# Substitutions in a minibinder against a GIY-YIG domain-containing protein

Target, a GIY-YIG domain-containing protein from Desulfovibrionaceae: MSITIAGYPAEGPYTSTDDLEDRSGVYTILTRKDATEKWTVLDVGESKGLKSRVETHDRAGCWSRHSRGILGCAPHYTPNKQQAGRKEIEQAIRAKYNPACGER

Starting minibinder, 80 residues: QKKKKLKMKAADLAILKKAAKKVLAAYKKGGKKEVKKMGKFDKIMAINYLRVTPGIDMDLDDDDDNDDFNDKLIKALKAA

A model of the two together, with the target as the first chain:
Amino acid sequence: MSITIAGYPAEGPYTSTDDLEDRSGVYTILTRKDATEKWTVLDVGESKGLKSRVETHDRAGCWSRHSRGILGCAPHYTPNKQQAGRKEIEQAIRAKYNPACGER
Amino acid sequence: QKKKKLKMKAADLAILKKAAKKVLAAYKKGGKKEVKKMGKFDKIMAINYLRVTPGIDMDLDDDDDNDDFNDKLIKALKAA
């Protein structure tokens, strides 16, 4: 399953971290009340170990407060990018959606 | 019997229930220690299952992941 976020192909959105790989990438955290709604972007970030980052994320409390039903994670893996390239993608997504979570 | 007007479609409820079952399976496998290892993402989904389950009342702090938080989560899930 795939989705496009700010022009970038991503997998999922997945509703479990079991489906994430611990690879270099940009992750987008999404929520919706049910399958009849469009996904809303809650957060975006980058990591060289995407699964570990999502599983130990310090903003998970913010995700909980803004989640009203279903929480999802859409990874965009970047095997050929270092942090600067991942941050460019992260910033593009953040600029497009202005997510509720992500101040720190 | 619907006591609340909190309605969720069967497919979405199944997603939340799967997360709840995952927390309980971790508890069965290795107790509170194993539940503590789980990431908060999956626990949030289990908490959302509890929020739509009639008759379940819990007071969980969104920013906690200590032993007390996990004990309350497990107790509530067993009751659901």

The binder's third helix lay against a patch formed by target Thr15, Thr17, Trp63 and the strand from Ile70 to Cys73. Its first helix reached target Ile70 and the loop around Asp34, while an acidic binder loop met target Ser64 and Arg65. All structures and outcomes here were predicted, with no affinity measurements behind them.

Each trial modified the current lead, initially the starting design. Substituted residues are always the binder's, and their contact partners the target's.

## Trial 1: Asp63Gly

Asp63, in the acidic loop, formed a salt bridge with target Arg65. With glycine there, computed binding went down, and the starting design stayed. Gly63 only grazed target Gly61, so the lost charge pair probably mattered.

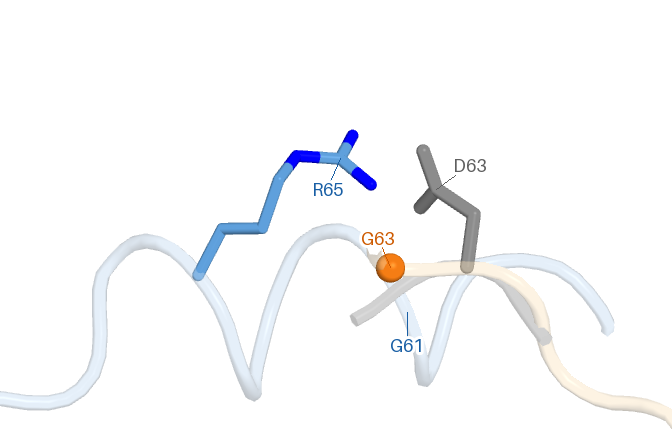
Asp63Gly near target Gly61 and Arg65, with the old binder overlaid on the new pose (old side chain gray, new orange, target residues blue). Throughout, dashed lines are the polar contacts of just the one model drawn; the text follows the consensus of the predictions, so the two can differ.

## Trial 2: Asp12Glu

In the first helix, Asp12 touched target Asp34 and hydrogen-bonded to the Ala35 backbone. Glutamate was superior by the score and entered the current lead. It kept both contacts and reached target Ile70, plausibly through its extra methylene. Binder Lys9 also gained a salt bridge with Asp34.

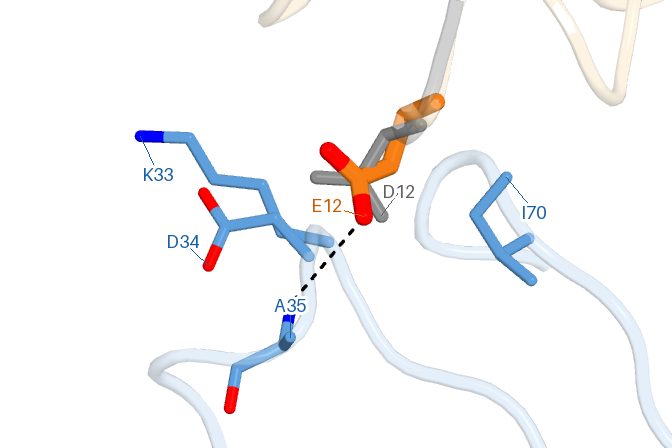
Asp12Glu beside target Lys33, Asp34, Ala35 and Ile70.

## Trial 3: Glu12Val + Asp42Ala + Ile44Val

Glu12 contacted target Asp34, Ala35 and Ile70. In the third helix, Asp42 hydrogen-bonded to Thr17, and Ile44 rested against Ala60, Trp63, Ser64 and Leu71. Computed binding went down sharply, and the set was dropped. No reliable pose emerged, though shortening these side chains together may have removed too much support.

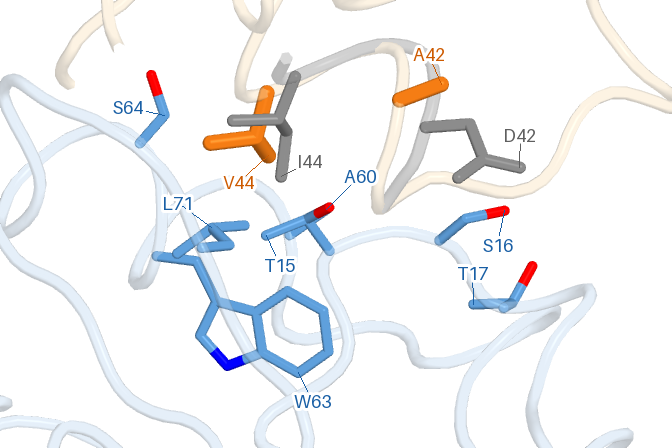
Ile44Val and Asp42Ala near target Thr17, Trp63 and Leu71.

## Trial 4: Lys3Gly + Phe41Trp

Lys3, near the binder's N terminus, bonded to the target Arg65 backbone. Phe41, in the third helix, occupied the patch around Thr15, Trp63 and Leu71. Computed binding went up, and both substitutions were kept. Gly3 made no lasting contact, while Trp41 reached target Ile29 and Val54 and hydrogen-bonded to the Thr15 backbone. The larger ring may have helped, but it was not tested alone.

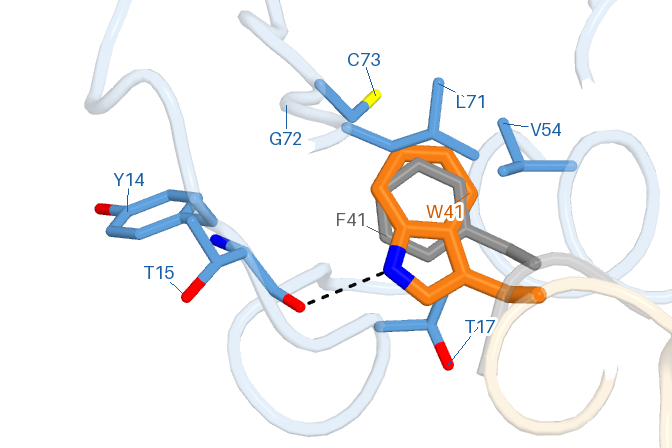
Phe41Trp among target Thr15, Thr17, Val54 and Leu71.

## Trial 5: Trp41Phe + Asp63Gly

Trp41 filled that central patch, and Asp63 paired with target Arg65. The variant was inferior by the score and was set aside. Phe41 lacked tryptophan's backbone bond and its reach to Ile29 and Val54, while Gly63 gave up the salt bridge. Either loss could have contributed.

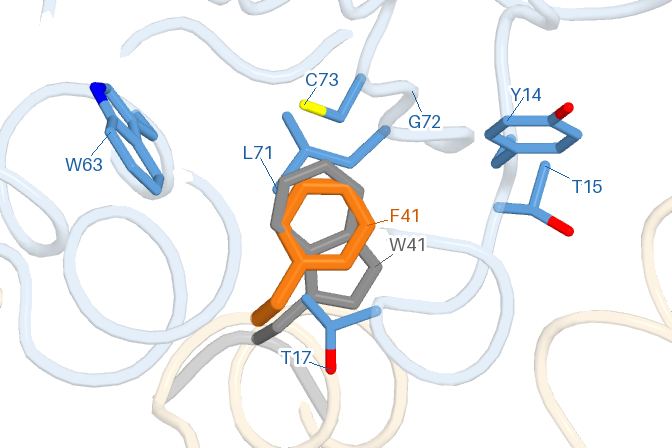
Trp41Phe with target Thr15, Trp63 and Leu71.

## Trial 6: Met8Phe + Glu12Tyr

Loop residue Met8 brushed target Lys33, while Glu12 met Asp34, Ala35 and Ile70. Computed binding went down, leaving the current lead unchanged. Phe8 lay against Lys33 and Ala35, and Tyr12 touched Lys33, Gly69 and Ile70 and bonded to the Arg68 backbone. These gains apparently did not offset losing the Asp34 contacts and the Ala35 hydrogen bond.

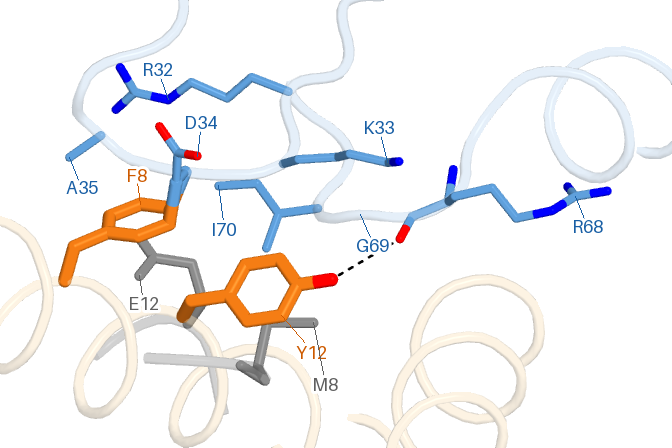
Glu12Tyr and Met8Phe near target Lys33, Ala35, Arg68 and Ile70.

## Trial 7: Leu6His + Glu12Arg + Gly39Met

In the binder's loops, Leu6 had no regular partner and Gly39 skimmed target Glu55. Glu12 sat against Asp34, Ala35 and Ile70. The combination was far inferior by the score and was discarded. Without a dependable pose, contacts could not explain the drop.

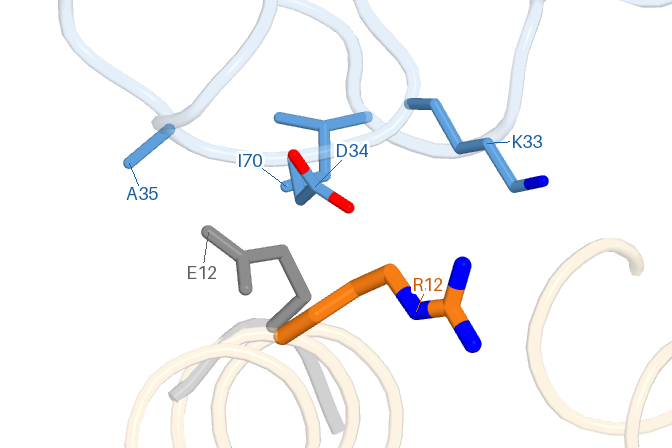
Glu12Arg with target Lys33, Asp34, Ala35 and Ile70.

## Trial 8: Glu12Gln

This substitution removed the charge from Glu12, which bonded to the target Ala35 backbone, while preserving its size. Computed binding went down, so glutamate stayed. Gln12 still touched Asp34 and Ile70 but lost the bond, and binder Lys9 lost contact with Asp34. The carboxylate therefore seemed to matter as well as the length.

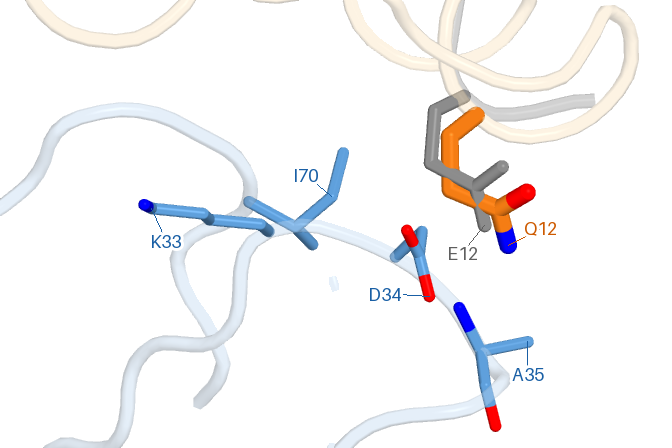
Glu12Gln beside target Asp34, Ala35 and Ile70.

## Trial 9: Met8Ile + Ile15Val + Met45Phe

Met8 grazed target Lys33, first-helix Ile15 touched Thr15 and Ile70, and third-helix Met45 covered Ile70 and Leu71. Computed binding went down steeply, and none was kept. Ile8 had no stable contact, Val15 lost Thr15, and Phe45 gained it. Binder Lys22 also lost a bond to target Ser16. The reshaped hydrophobic surface may have fitted poorly, though the contacts hardly explained so large a fall.

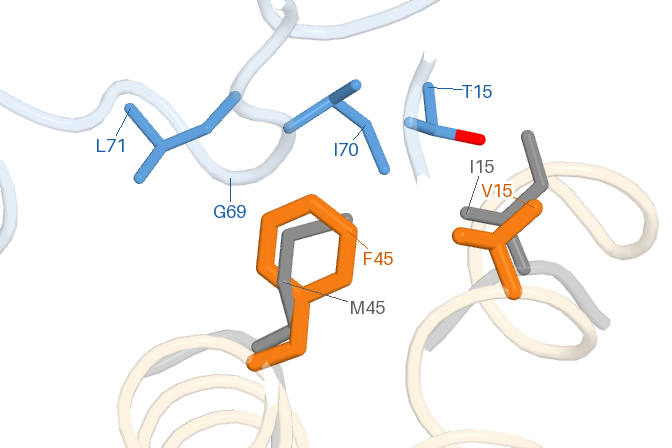
Met45Phe and Ile15Val near target Thr15, Ile70 and Leu71.

## Trial 10: Ile44Lys

Ile44 lay against target Ala60, Ser64 and Leu71. Lysine proved inferior by the score and was not retained. It lost Leu71, and binder Met45 lost target Ile70. A charged side chain probably suited this partly hydrophobic surface less well.

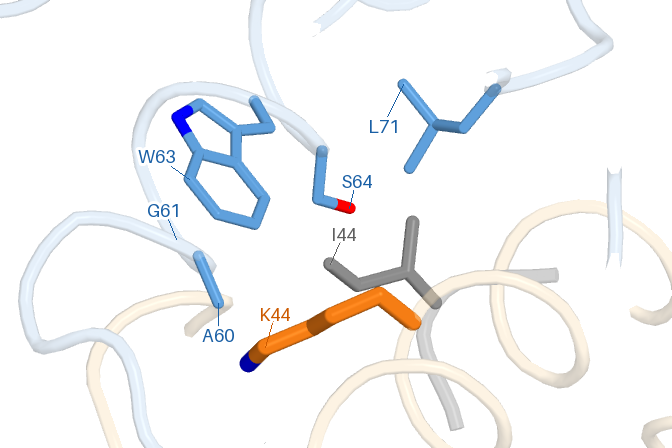
Ile44Lys among target Ala60, Ser64 and Leu71.

## Trial 11: Asp62Val

Asp62, in the acidic loop, touched and hydrogen-bonded to target Ser64. Computed binding went up with valine, which joined the current lead. Val62 rested on target Ala60 instead, suggesting that a small nonpolar contact was worth more here than a hydrogen bond competing with water.

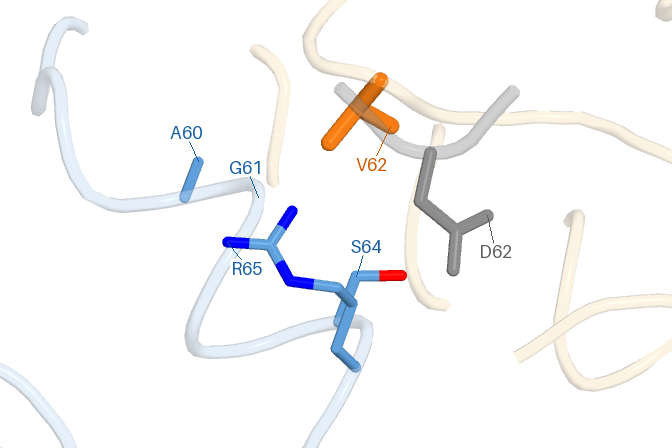
Asp62Val near target Ala60 and Ser64.

## Trial 12: Gly39Ser + Trp41Phe

Gly39 had only a glancing contact with target Glu55, and Trp41 occupied the central patch, bonded to the Thr15 backbone. The pair was superior by the score and was carried forward. Ser39 hydrogen-bonded to Thr17 and leaned on Glu55, while Phe41 lost the Thr15 bond but touched Ser16. Binder Lys40 and Asp42 gained bonds to target Glu55 and Ser16, respectively. This polar network may have outweighed whatever tryptophan had supplied.

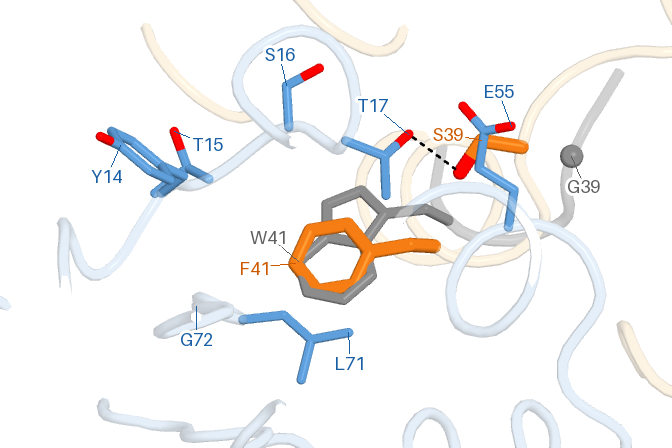
Trp41Phe and Gly39Ser with target Thr15, Ser16, Thr17 and Glu55.

## Trial 13: Phe41Tyr + Val52Ala + Asp63Gly

Phe41 filled the patch without hydrogen bonds, third-helix Val52 had no consistent partner, and Asp63 engaged target Gly61 and Arg65. Computed binding went up, making this the current lead. Tyr41 preserved the ring contacts and added hydrogen bonds to the backbone of target Tyr14, Leu71, Gly72 and Cys73. Ala52 stayed out of contact, and Gly63 lost the salt bridge. The new hydroxyl offered a plausible explanation, although no variant isolated it.

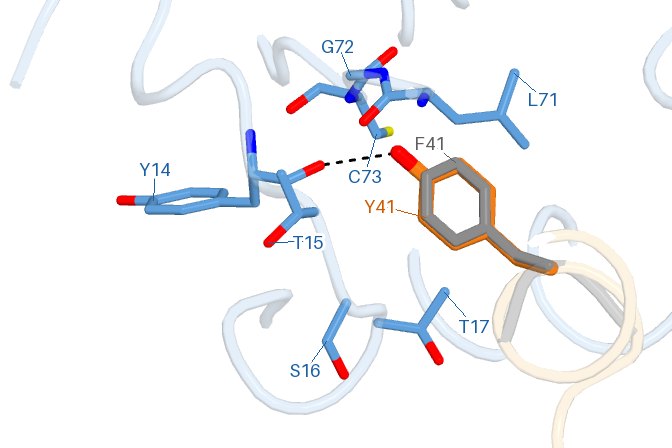
Phe41Tyr among target Tyr14, Leu71, Gly72 and Cys73.

## Trial 14: Leu16Tyr + Lys40Glu + Asp42Phe

First-helix Leu16 touched target Ile70. In the third helix, Lys40 met Glu55, Thr56 and Ala60, and Asp42 bonded to Ser16 and Thr17. The variant was far inferior by the score and was dropped. Its pose was uncertain, but phenylalanine could not have made aspartate's side-chain bonds, and Glu40 may have repelled target Glu55.

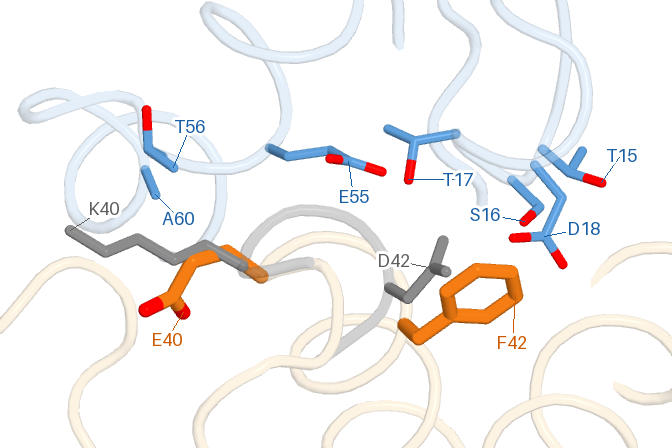
Lys40Glu and Asp42Phe, overlaid on the earlier design's pose, near target Ser16, Thr17 and Glu55.

## Trial 15: Ser39Gly + Lys40Phe

Ser39 bonded to target Thr17, while Lys40 touched Thr56 and Ala60 and shared a backbone bond with Glu55. Computed binding went down by a wide margin, and the current lead stood. Gly39 lost the Thr17 bond and Phe40 lost Thr56. Binder Tyr41 and Asp42 also shed contacts, suggesting that the whole segment had loosened.

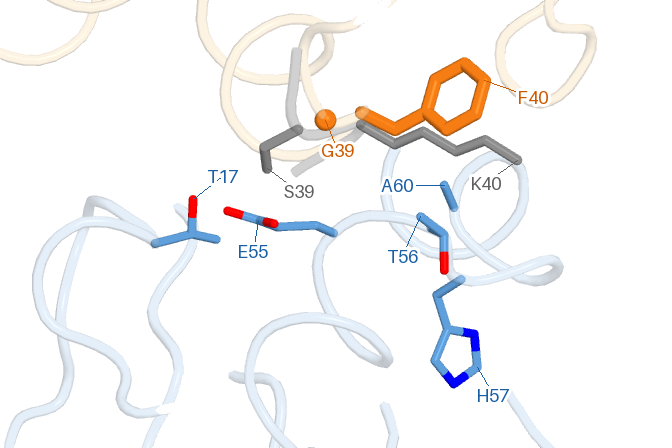
Lys40Phe and Ser39Gly beside target Thr17, Glu55, Thr56 and Ala60.

## Trial 16: Lys7Tyr + Asn48Ser + Val62Leu

Loop residue Lys7 brushed target Lys33, third-helix Asn48 bonded to Ser67 and the Gly69 backbone, and Val62 touched Ala60. The set was inferior by the score and was not adopted. Tyr7 and Leu62 kept the same partners, whereas Ser48 touched Gly69 without either bond, possibly because it was too short.

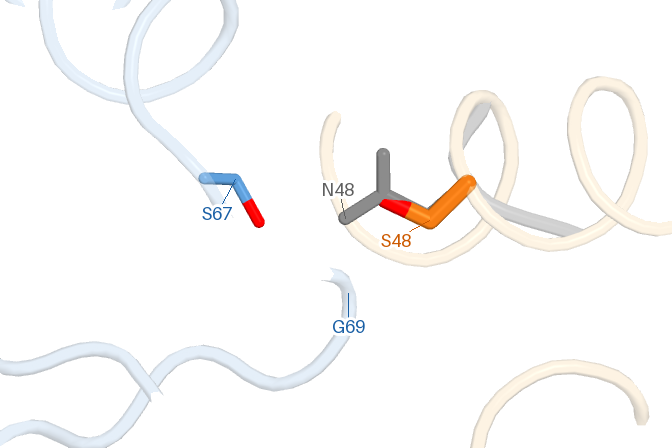
Asn48Ser with target Ser67 and Gly69.

## The final design and what the predictions favor

The best design came from trial 13: QKGKKLKMKAAELAILKKAAKKVLAAYKKGGKKEVKKMSKYDKIMAINYLRATPGIDMDLDVGDDNDDFNDKLIKALKAA

It carried Lys3Gly + Asp12Glu + Gly39Ser + Phe41Tyr + Val52Ala + Asp62Val + Asp63Gly. It was far superior to the start by the score, with a confidently predicted interface.

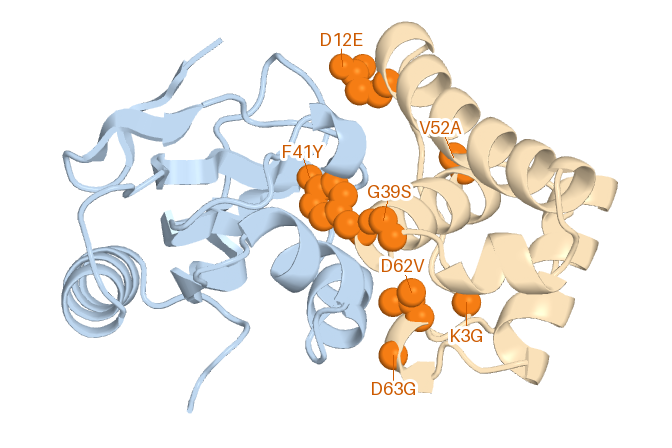
The final complex, with the target pale blue, the binder pale orange and side chains changed from the start as orange spheres.

The predictions favored an aromatic anchor at binder position 41, in the best design a tyrosine bonded to the target backbone. Around it, they favored aliphatic side chains at binder 15, 16, 44 and 45 over target Ile70 and Leu71, although only position 44 was tested alone. Single substitutions also supported glutamate at 12, spanning target Ala35 and Ile70, and valine at 62, against target Ala60. Binder Ser39, Lys40, Asp42 and Asn48 supplied the surrounding hydrogen bonds.

The predictions disfavored lysine at 44, glutamine at 12, and combinations that trimmed the hydrophobic contacts or stripped those hydrogen bonds. Gly63 deserves caution despite its place in the final design, since on its own it lowered computed binding.